# Questions at the interface of an antibody and Alba

An arginine sits between a lysine and a methionine on a helix of the DNA/RNA-binding protein Alba from Nitrososphaerota, offering a binder both a charged tip and a long hydrocarbon stem. Here an antibody Fv faces this helix and a neighboring one. All structures and outcomes are computed rather than measured, so read every change in binding as a prediction.

Target sequence: MILELNLSQKHLQSKETKSSKSPEERDVIFVGTKPIMTYVSATLTQLSTRPTVTIKARGKRITQAVDVSQMIVKRMDSVGYVISDVRISSDSLTSQDGKQRNVSTMEIDISKE

Starting antibody: VH: QVQLTESGPGLVAPSQSLSITCTVSGFSLTDNDMHWVRQPPGKGLEWLVVIHDDGTKNYNSALKSRLSISKDNSKSQVFLKMNSLQTDDTAMYYCARELQDGYWGQGTTLTVSS VL: DIELTQSPATLSVTPGDSVSLSCRASQSIQLFLHWYQQKSHESPRLLIKYAKFPLSGIPSRFSGSGSGTDFTLSINSVETEDFGMYFCQQDYTPPYTFGGGTKLEIK

Modelled complex:
């Protein structure tokens, strides 16, 4: 069971195929620079077919990820969704300019109780 | 339990003003948006206005010159005022919490008639 | 303003039939569409939020589908308690709006 390591490497190695997420990450929403409601809509779309959806962000996007998750839970309480886990870490990344940087990361799971 | 109750004058003459109150219990107005929606007899639902938890407001664009909304968080009351009433303002008036939460009052009837 | 067009205006059915109610938006509203039921002399009752998510306690015979501009409420095996009016409602952008309704009535 090395799936999590392989997914992490696959995310990095899928490579900068721009800013799109890979097809293997249908239940993960990476929060970037789009309007917050874009991520809310994407998360709701994934929750309609997946039991758990993970909202993921790095650095300054962590605030937006929290905002997205809180909006979903507030609006979906009457359906039974909650934040089921939160994970924080620090990753070493190679930036677009080639430098290595440590960056804070956050993952927020949303699922039914 | 969440409850919403509308109260208003029932019958009002044309050109006068409507003032109706929504009294709520079981939740805080500082944590929830509040909406007014009306339904003319035999017709569909028309959204009027929202007052957000932080007090900011959005109005039905066709009616905004005649509508005002306010609230008293400590009394758990939301107030709707509408000026220059005409007979086509006759309707059932509902308050609702957060529209997408599904909590509505029973409504109060306004009849505008000479 | 975003217009929501519901069709048909009336569905006449026998209990046990399955039906689909349509709501079409004048522009994309993504998933920000909700379905209400209203019986005579009652306040609207929310059935489904965000196009596809029934509230807790809603019977499983109710389901929703669609996104963007075309939305469907489906009722599998209509029961006598299901007769009444059905409205769609959007909260994508103010002013918020309701559809004109579909009346579900006994044949």
């Amino acid at each position: 069971m090395i799936l999590e390591l392989n997914l992490s490497q696959k995310h990095l190695q899928s490579k900068e195929t721009k800013s799109s997420k890979s097809p293997e990450e249908r239940d993960v929403i990476f929060v970037g620079t789009k309007p917050i409601m874009t991520y809310v809509s994407a998360t709701l779309t994934q929750l309609s077919t997946r039991p758990t959806v993970t909202i993921k962000a790095r650095g300054k996007r962590i605030t937006q990820a929290v905002d997205v998750s809180q909006m979903i839970v507030k609006r979906m309480d009457s359906v039974g969704y909650v934040i089921s886990d939160v994970r924080i870490s620090s990753d070493s990344l190679t930036s677009q300019d080639g430098k290595q940087r440590n960056v804070s990361t956050m993952e927020i799971d949303i699922s039914k109780e | 339990q969440v409850q919403l109750t509308e109260s208003g004058p029932g019958l009002v003459a044309p050109s006068q003003s409507l003032s109706i109150t929504c009294t709520v219990s079981g939740f805080s107005l500082t944590d929830n948006d509040m909406h007014w929606v009306r339904q003319p007899p035999g017709k569909g639902l028309e959204w009027l206005v929202v007052i957000h938890d932080d007090g900011t407001k959005n109005y039905n664009s066709a009616l905004k010159s005649r509508l005002s909304i306010s609230k008293d968080n400590s009394k758990s009351q939301v107030f709707l005022k509408m000026n220059s009433l005409q007979t086509d303002d006759t309707a059932m008036y509902y308050c609702a919490r957060e529209l997408q939460d599904g909590y509505w009052g029973q409504g109060t009837t306004l009849t505008v008639s000479s | 303003d975003i217009e929501l067009t519901q069709s048909p205006a009336t569905l006449s059915v026998t209990p046990g039939d399955s039906v689909s109610l349509s709501c079409r938006a004048s522009q994309s509203i993504q998933l920000f569409l909700h379905w209400y039921q209203q019986k005579s002399h009652e306040s609207p009752r929310l059935l489904i939020k965000y196009a596809k998510f029934p509230l807790s306690g809603i019977p499983s015979r109710f389901s929703g589908s669609g996104s963007g501009t075309d939305f469907t409420l489906s009722i599998n095996s209509v029961e006598t308690e299901d007769f009444g009016m059905y409205f769609c409602q959007q909260d994508y952008t103010p002013p918020y709006t309701f559809g004109g309704g579909t009346k579900l009535e006994i044949k």

Numbering runs sequentially along each chain, without a standard antibody scheme. Each trial is compared with the parent sequence, meaning the best design up to that point.

## CDR-L1 and other starting contacts

What does light-chain F32P do in CDR-L1?

Prediction: Predicted affinity falls sharply, and the mutation is dropped. Light-chain F32 rests against target M37 and S41, whereas the proline variant cannot be placed reliably on the target. Proline removes the aromatic ring and restricts the backbone, and either could account for the loss.

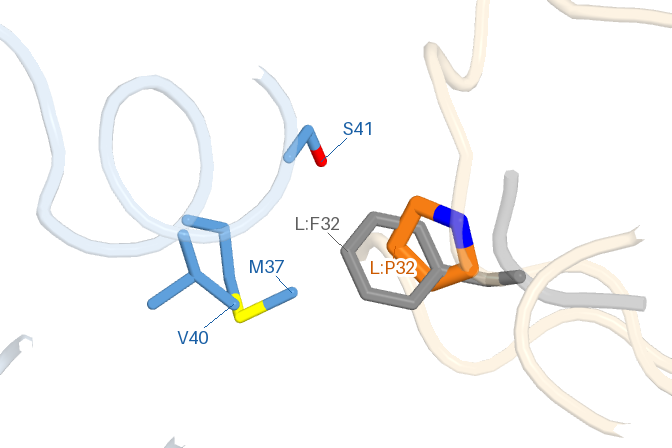
Light-chain F32P is shown with target M37, V40 and S41, with the old side chain gray, the new one orange and target residues blue. Here and below, any dashes link polar atoms that lie close in one sampled model; the text follows the consensus of the predictions, so the two can differ.

How does light-chain Q30G, in the same loop, fare?

Prediction: Predicted affinity is lower, so glutamine stays. Its hydrogen bond to target S41 disappears, glycine makes no lasting contact, and the antibody shifts position. That bond may help to orient the loop, although glycine's flexibility could also matter.

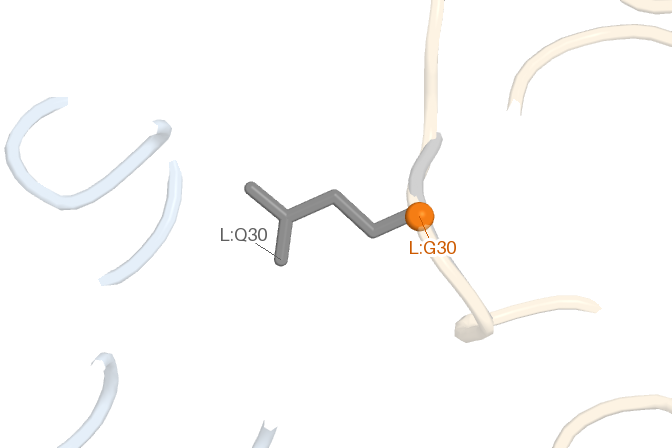
Light-chain Q30G is shown with the old antibody superimposed on the new pose.

What if heavy-chain E98Y is combined with light-chain Q30E, L31V and K52N?

Prediction: Predicted affinity is far lower, and none is kept. In the parent sequence, heavy-chain E98 in CDR-H3 forms a salt bridge with target K74. Light-chain Q30 bonds to target S41, light-chain L31 covers target L44 and T45, and light-chain K52 lies against target S48. The variant has no dependable modeled arrangement. Losing the charge pair is a plausible cost, but the mutations cannot be judged separately.

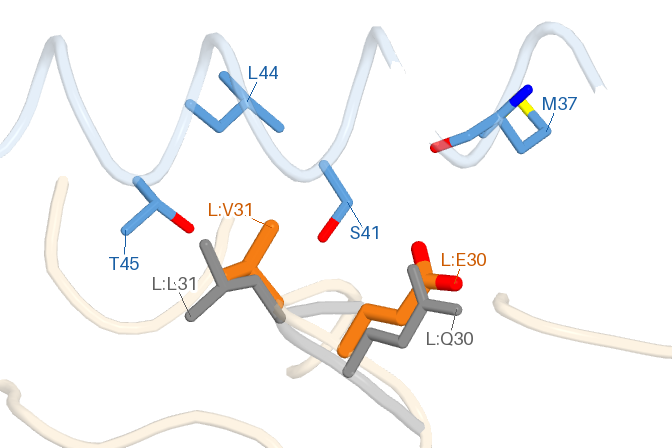
Light-chain L31V and Q30E are overlaid on the earlier pose beside target M37, S41, L44 and T45.

## CDR-H1 and CDR-L2

What follows from heavy-chain D31N in CDR-H1?

Prediction: Predicted affinity rises, and the mutation enters the parent sequence. Both aspartate and asparagine make a backbone hydrogen bond with target K74. The swap removes a negative charge while preserving size, but the contacts do not explain the gain.

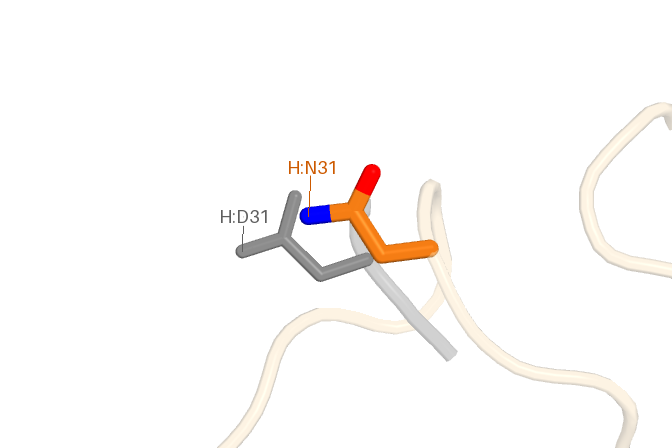
Heavy-chain D31N is seen close up.

What happens with light-chain F53V in CDR-L2?

Prediction: There is a large fall in predicted affinity, so phenylalanine remains. Its ring nestles among target L47, S48, M76, V79 and Y81, a mostly nonpolar patch spanning both helices. With valine, no convincing complex emerges. Valine is hydrophobic too, but probably too short to cover this surface.

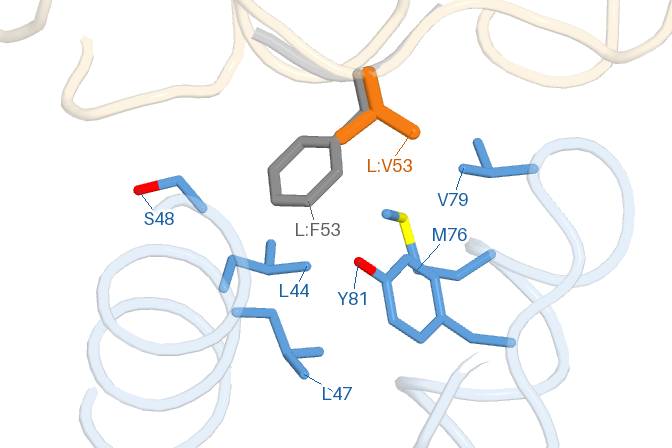
Light-chain F53V is overlaid on the earlier pose among target L44, L47, S48, M76, V79 and Y81.

And light-chain F53H?

Prediction: Predicted affinity is again much lower, and the parent sequence stands. The antibody's placement is uncertain, so histidine's contacts cannot be read. Histidine keeps a ring but is smaller and more polar. Together with the valine trial, this suggests that the patch needs both bulk and hydrophobicity.

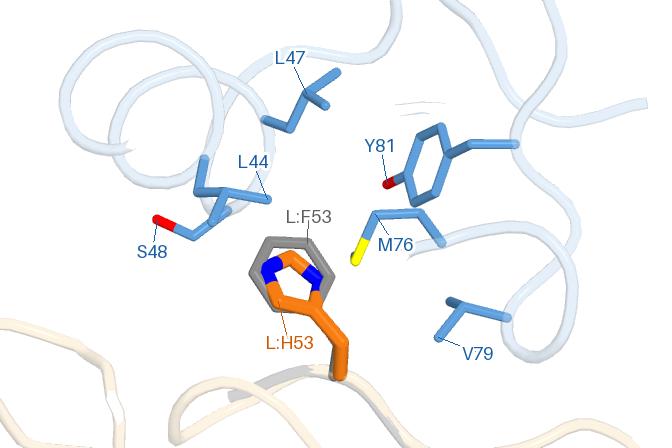
Light-chain F53H is overlaid on the earlier pose among target L44, L47, S48, M76, V79 and Y81.

What does light-chain S56I do at the end of CDR-L2?

Prediction: Predicted affinity is higher, and isoleucine is carried forward. Serine's hydrogen bonds to the backbone of target S78 and V79 give way to packing against target S78, V79 and G80. The main-chain hydrogen bond with target S78 survives. Covering the end of this helix may be worth more than polar bonds that water can also supply.

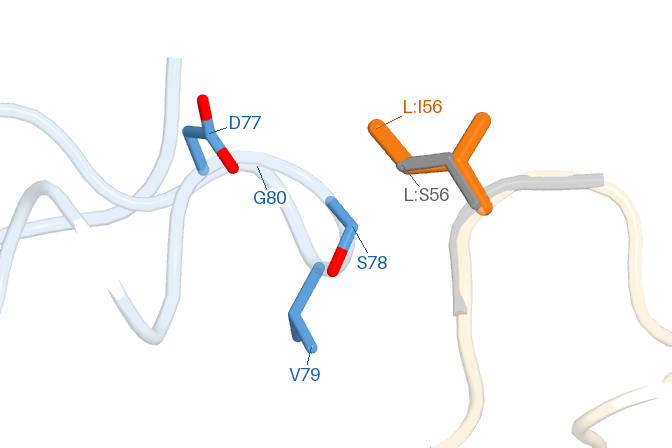
Light-chain S56I appears beside target D77, S78, V79 and G80.

## The CDR3 loops and their neighbors

How do heavy-chain D53S and Q100Y fare together with light-chain D91E and Y92M?

Prediction: Predicted affinity rises, and all four join the parent sequence. In CDR-H3, heavy-chain Q100 only grazes target R75, while tyrosine lies against both target K74 and R75. A broad ring suits the long stems of these basic residues. In CDR-L3, light-chain E91 gains a faint contact with target R75, and the unchanged heavy-chain N32 now hydrogen-bonds to target K74. Heavy-chain position 53 and light-chain position 92 make no persistent contact before or after. The tyrosine offers a plausible explanation, but no trial isolates it.

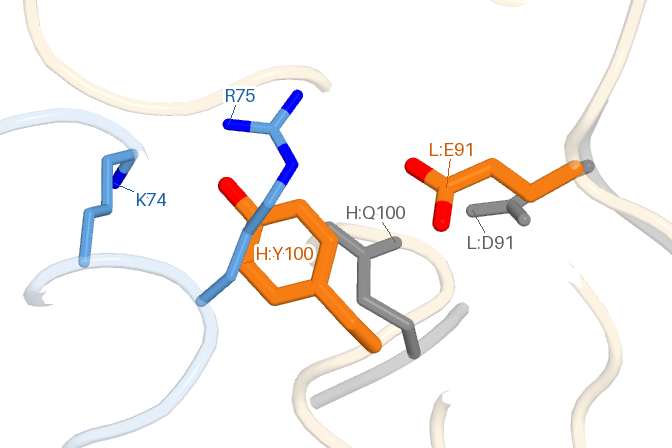
Heavy-chain Q100Y and light-chain D91E appear with target K74 and R75.

What comes of heavy-chain Y100R with light-chain L31G, Y50I and I56Y?

Prediction: Predicted affinity falls steeply, and the set is discarded. In the parent sequence, heavy-chain Y100 meets target K74 and R75, light-chain L31 meets target L44 and T45, and light-chain I56 covers target S78 through G80. Light-chain Y50, in CDR-L2, contacts target L44, R75 and M76 and hydrogen-bonds to that arginine. The variant yields no trustworthy pose. Disturbed packing and a new positive charge beside basic target residues could both contribute.

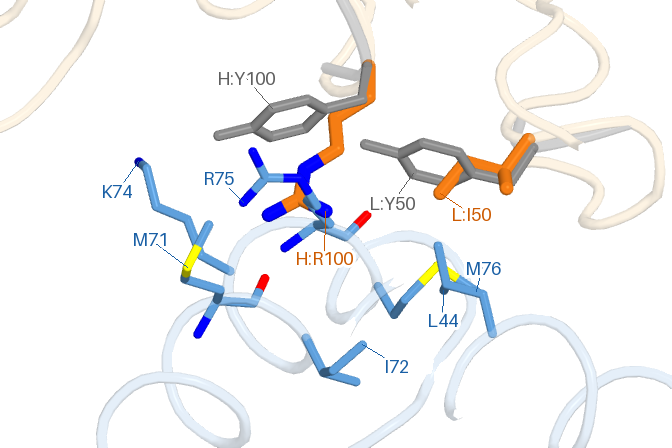
Heavy-chain Y100R and light-chain Y50I are overlaid on the earlier pose with target L44, M71, I72, K74, R75 and M76.

## Around the rim of the site

What about heavy-chain N32Y with light-chain Q30S, F32S and K52A?

Prediction: This combination has far lower predicted affinity and is not retained. Heavy-chain position 32 loses its hydrogen bond to target K74, and light-chain S30 merely brushes target S41, where glutamine forms a bond. Light-chain S32 gives up the packing against target M37 and S41. Light-chain A52 loses a marginal contact with target S48, and light-chain I56 slips off target G80. The losses probably add up, though their shares are unknown.

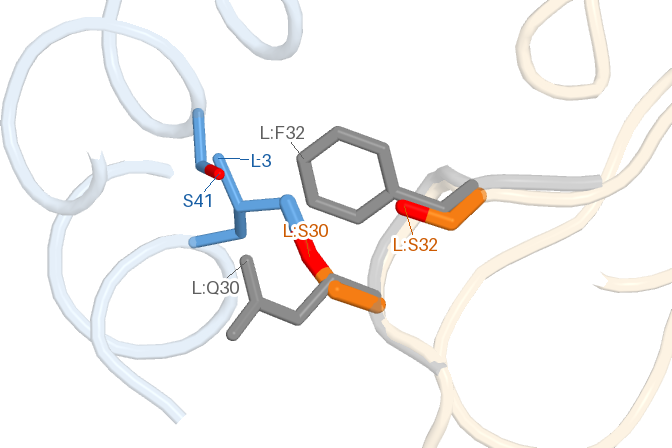
Light-chain F32S and Q30S appear with target L3 and S41, with the old antibody superimposed on the new pose.

What is the effect of heavy-chain D54G in CDR-H2?

Prediction: Predicted affinity is about the same, and the parent sequence keeps aspartate. Neither residue consistently touches the target, which fits the neutral result.

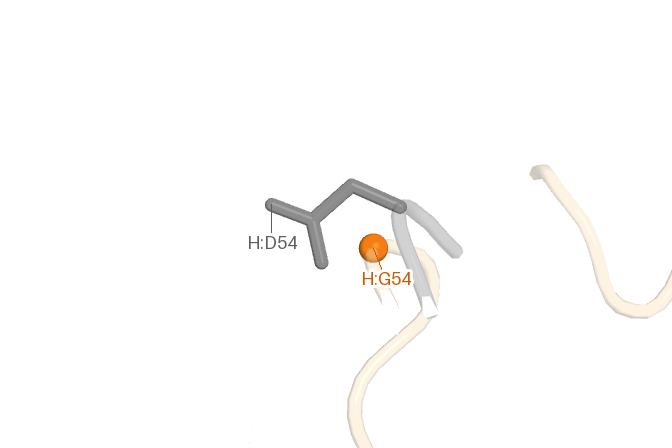
Heavy-chain D54G is seen close up.

How does the antibody respond to heavy-chain Y100F with light-chain F32L, P54Y and I56L?

Prediction: Predicted affinity is much lower, so none is adopted. Heavy-chain F100 holds target R75 but loses target K74, against which heavy-chain E98 now packs. Light-chain L32 keeps target M37 but loses target S41. Light-chain L56 preserves the main-chain bond and most packing but misses target G80, while light-chain position 54 skims target V79 either way. Conservative swaps seem able to spoil the fit when combined, and replacing proline may also alter the loop.

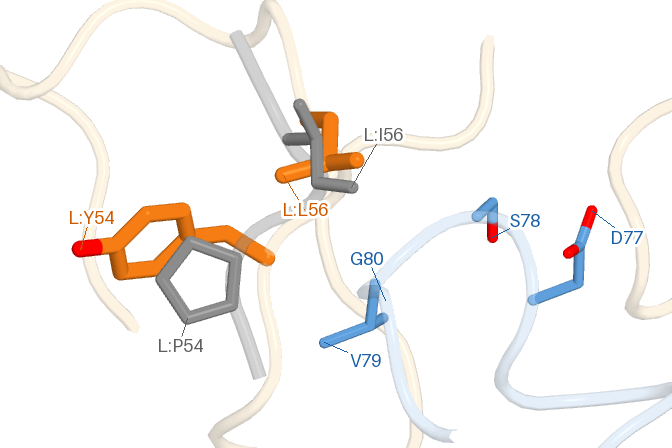
Light-chain I56L and P54Y appear beside target D77, S78, V79 and G80.

## Target R75 and the surrounding loops

What does light-chain Y50E do?

Prediction: Predicted affinity falls a long way, and tyrosine stays. Glutamate still touches target L44 and forms a salt bridge with target R75, but the ring's packing against target R75 and M76 is gone. Light-chain I56 also loses target G80. Elsewhere, light-chain E91 pairs with target R75, heavy-chain E98 packs against target K74, and light-chain F32 reaches target V40. These gains apparently cannot replace the ring, perhaps because stripping water from a charged group is costly.

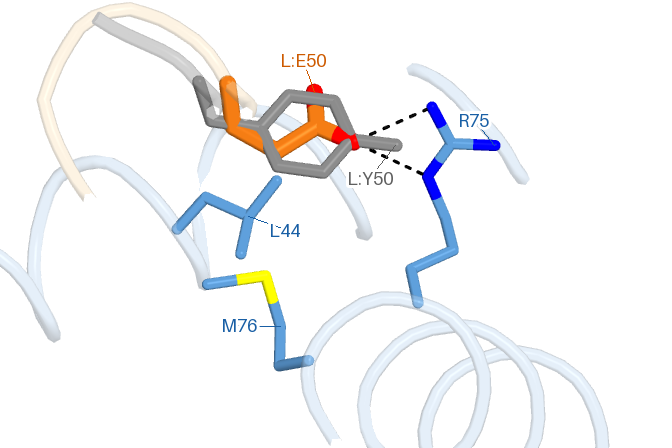
Light-chain Y50E appears with target L44, R75 and M76.

What if light-chain F32L, Y50E, F53V and L55W come together?

Prediction: The result is far lower predicted affinity, leaving the parent sequence unchanged. The rings that cover target residues including M37, L44 and M76 are removed, and a bulky tryptophan replaces a leucine that hardly reaches target S78. The complex cannot be modeled with confidence. The result agrees with the single light-chain Y50E and F53V trials, but says little about the other two mutations.

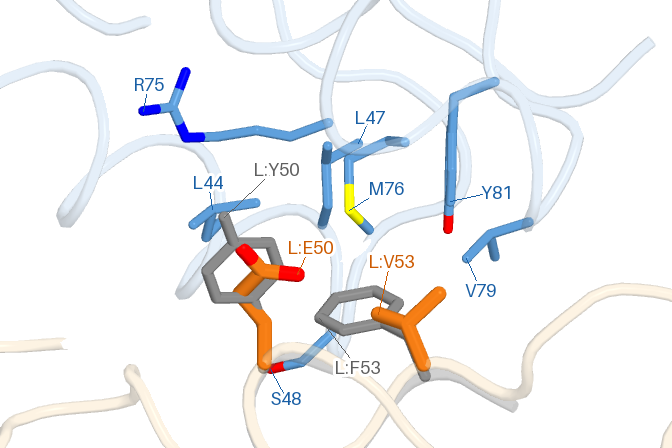
Light-chain F53V and Y50E are overlaid on the earlier pose with target L44, L47, S48, R75, M76, V79 and Y81.

Where do heavy-chain N31D, N32Y and Y100N with light-chain I56S lead?

Prediction: Predicted affinity is lower, and the mutations are set aside. Heavy-chain D31 retains the backbone bond with target K74, heavy-chain Y32 trades a hydrogen bond to that lysine for packing, and heavy-chain N100 scarcely meets target R75. Light-chain S56 exchanges packing for its earlier bonds to the backbone of target S78 and V79. Two mutations undo individually favorable changes, which probably explains part of the decline.

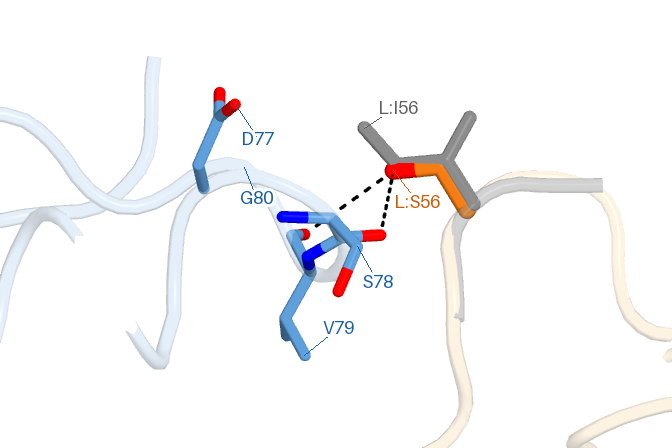
Light-chain I56S appears beside target D77, S78, V79 and G80.

What does light-chain T93S do in CDR-L3?

Prediction: Predicted affinity is essentially unchanged, and threonine remains. Neither side chain makes a stable target contact, so the lost methyl group probably matters little.

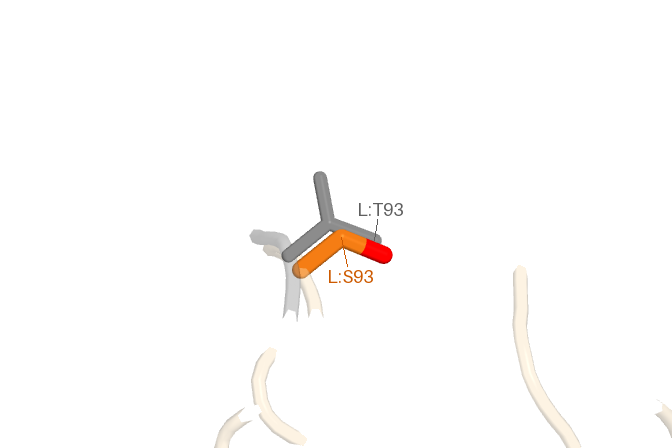
Light-chain T93S is seen close up.

## The whole interface

The best design carries heavy-chain D31N, D53S and Q100Y with light-chain S56I, D91E and Y92M. Its predicted affinity is far higher than that of the starting antibody, and its interface is modeled with confidence.

Final antibody: VH: QVQLTESGPGLVAPSQSLSITCTVSGFSLTNNDMHWVRQPPGKGLEWLVVIHSDGTKNYNSALKSRLSISKDNSKSQVFLKMNSLQTDDTAMYYCARELYDGYWGQGTTLTVSS VL: DIELTQSPATLSVTPGDSVSLSCRASQSIQLFLHWYQQKSHESPRLLIKYAKFPLIGIPSRFSGSGSGTDFTLSINSVETEDFGMYFCQQEMTPPYTFGGGTKLEIK

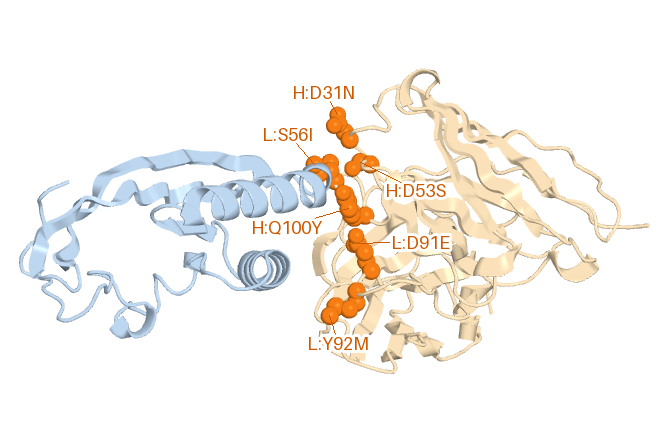
The final complex shows the target in pale blue and the antibody in pale orange, with side chains that differ from the start as orange spheres.

What does Alba want from a binder?

The predictions favor an aromatic core: light-chain F53 on the nonpolar patch around target M76, light-chain Y50 across target L44, R75 and M76, and light-chain F32 against target M37 and S41. Beside it, they favor light-chain Q30 bonding to target S41 and isoleucine at light-chain position 56 covering target S78 through G80.

Near target K74, asparagine is preferred to aspartate at heavy-chain position 31. The best model also surrounds that lysine with a hydrogen bond from heavy-chain N32, a salt bridge from heavy-chain E98 and the ring of heavy-chain Y100, although these positions are tested only in combinations.

The predictions argue against shrinking the core rings, introducing proline or glycine at the tested CDR-L1 contacts, or trading aromatic packing for polarity or charge, even when a new salt bridge results.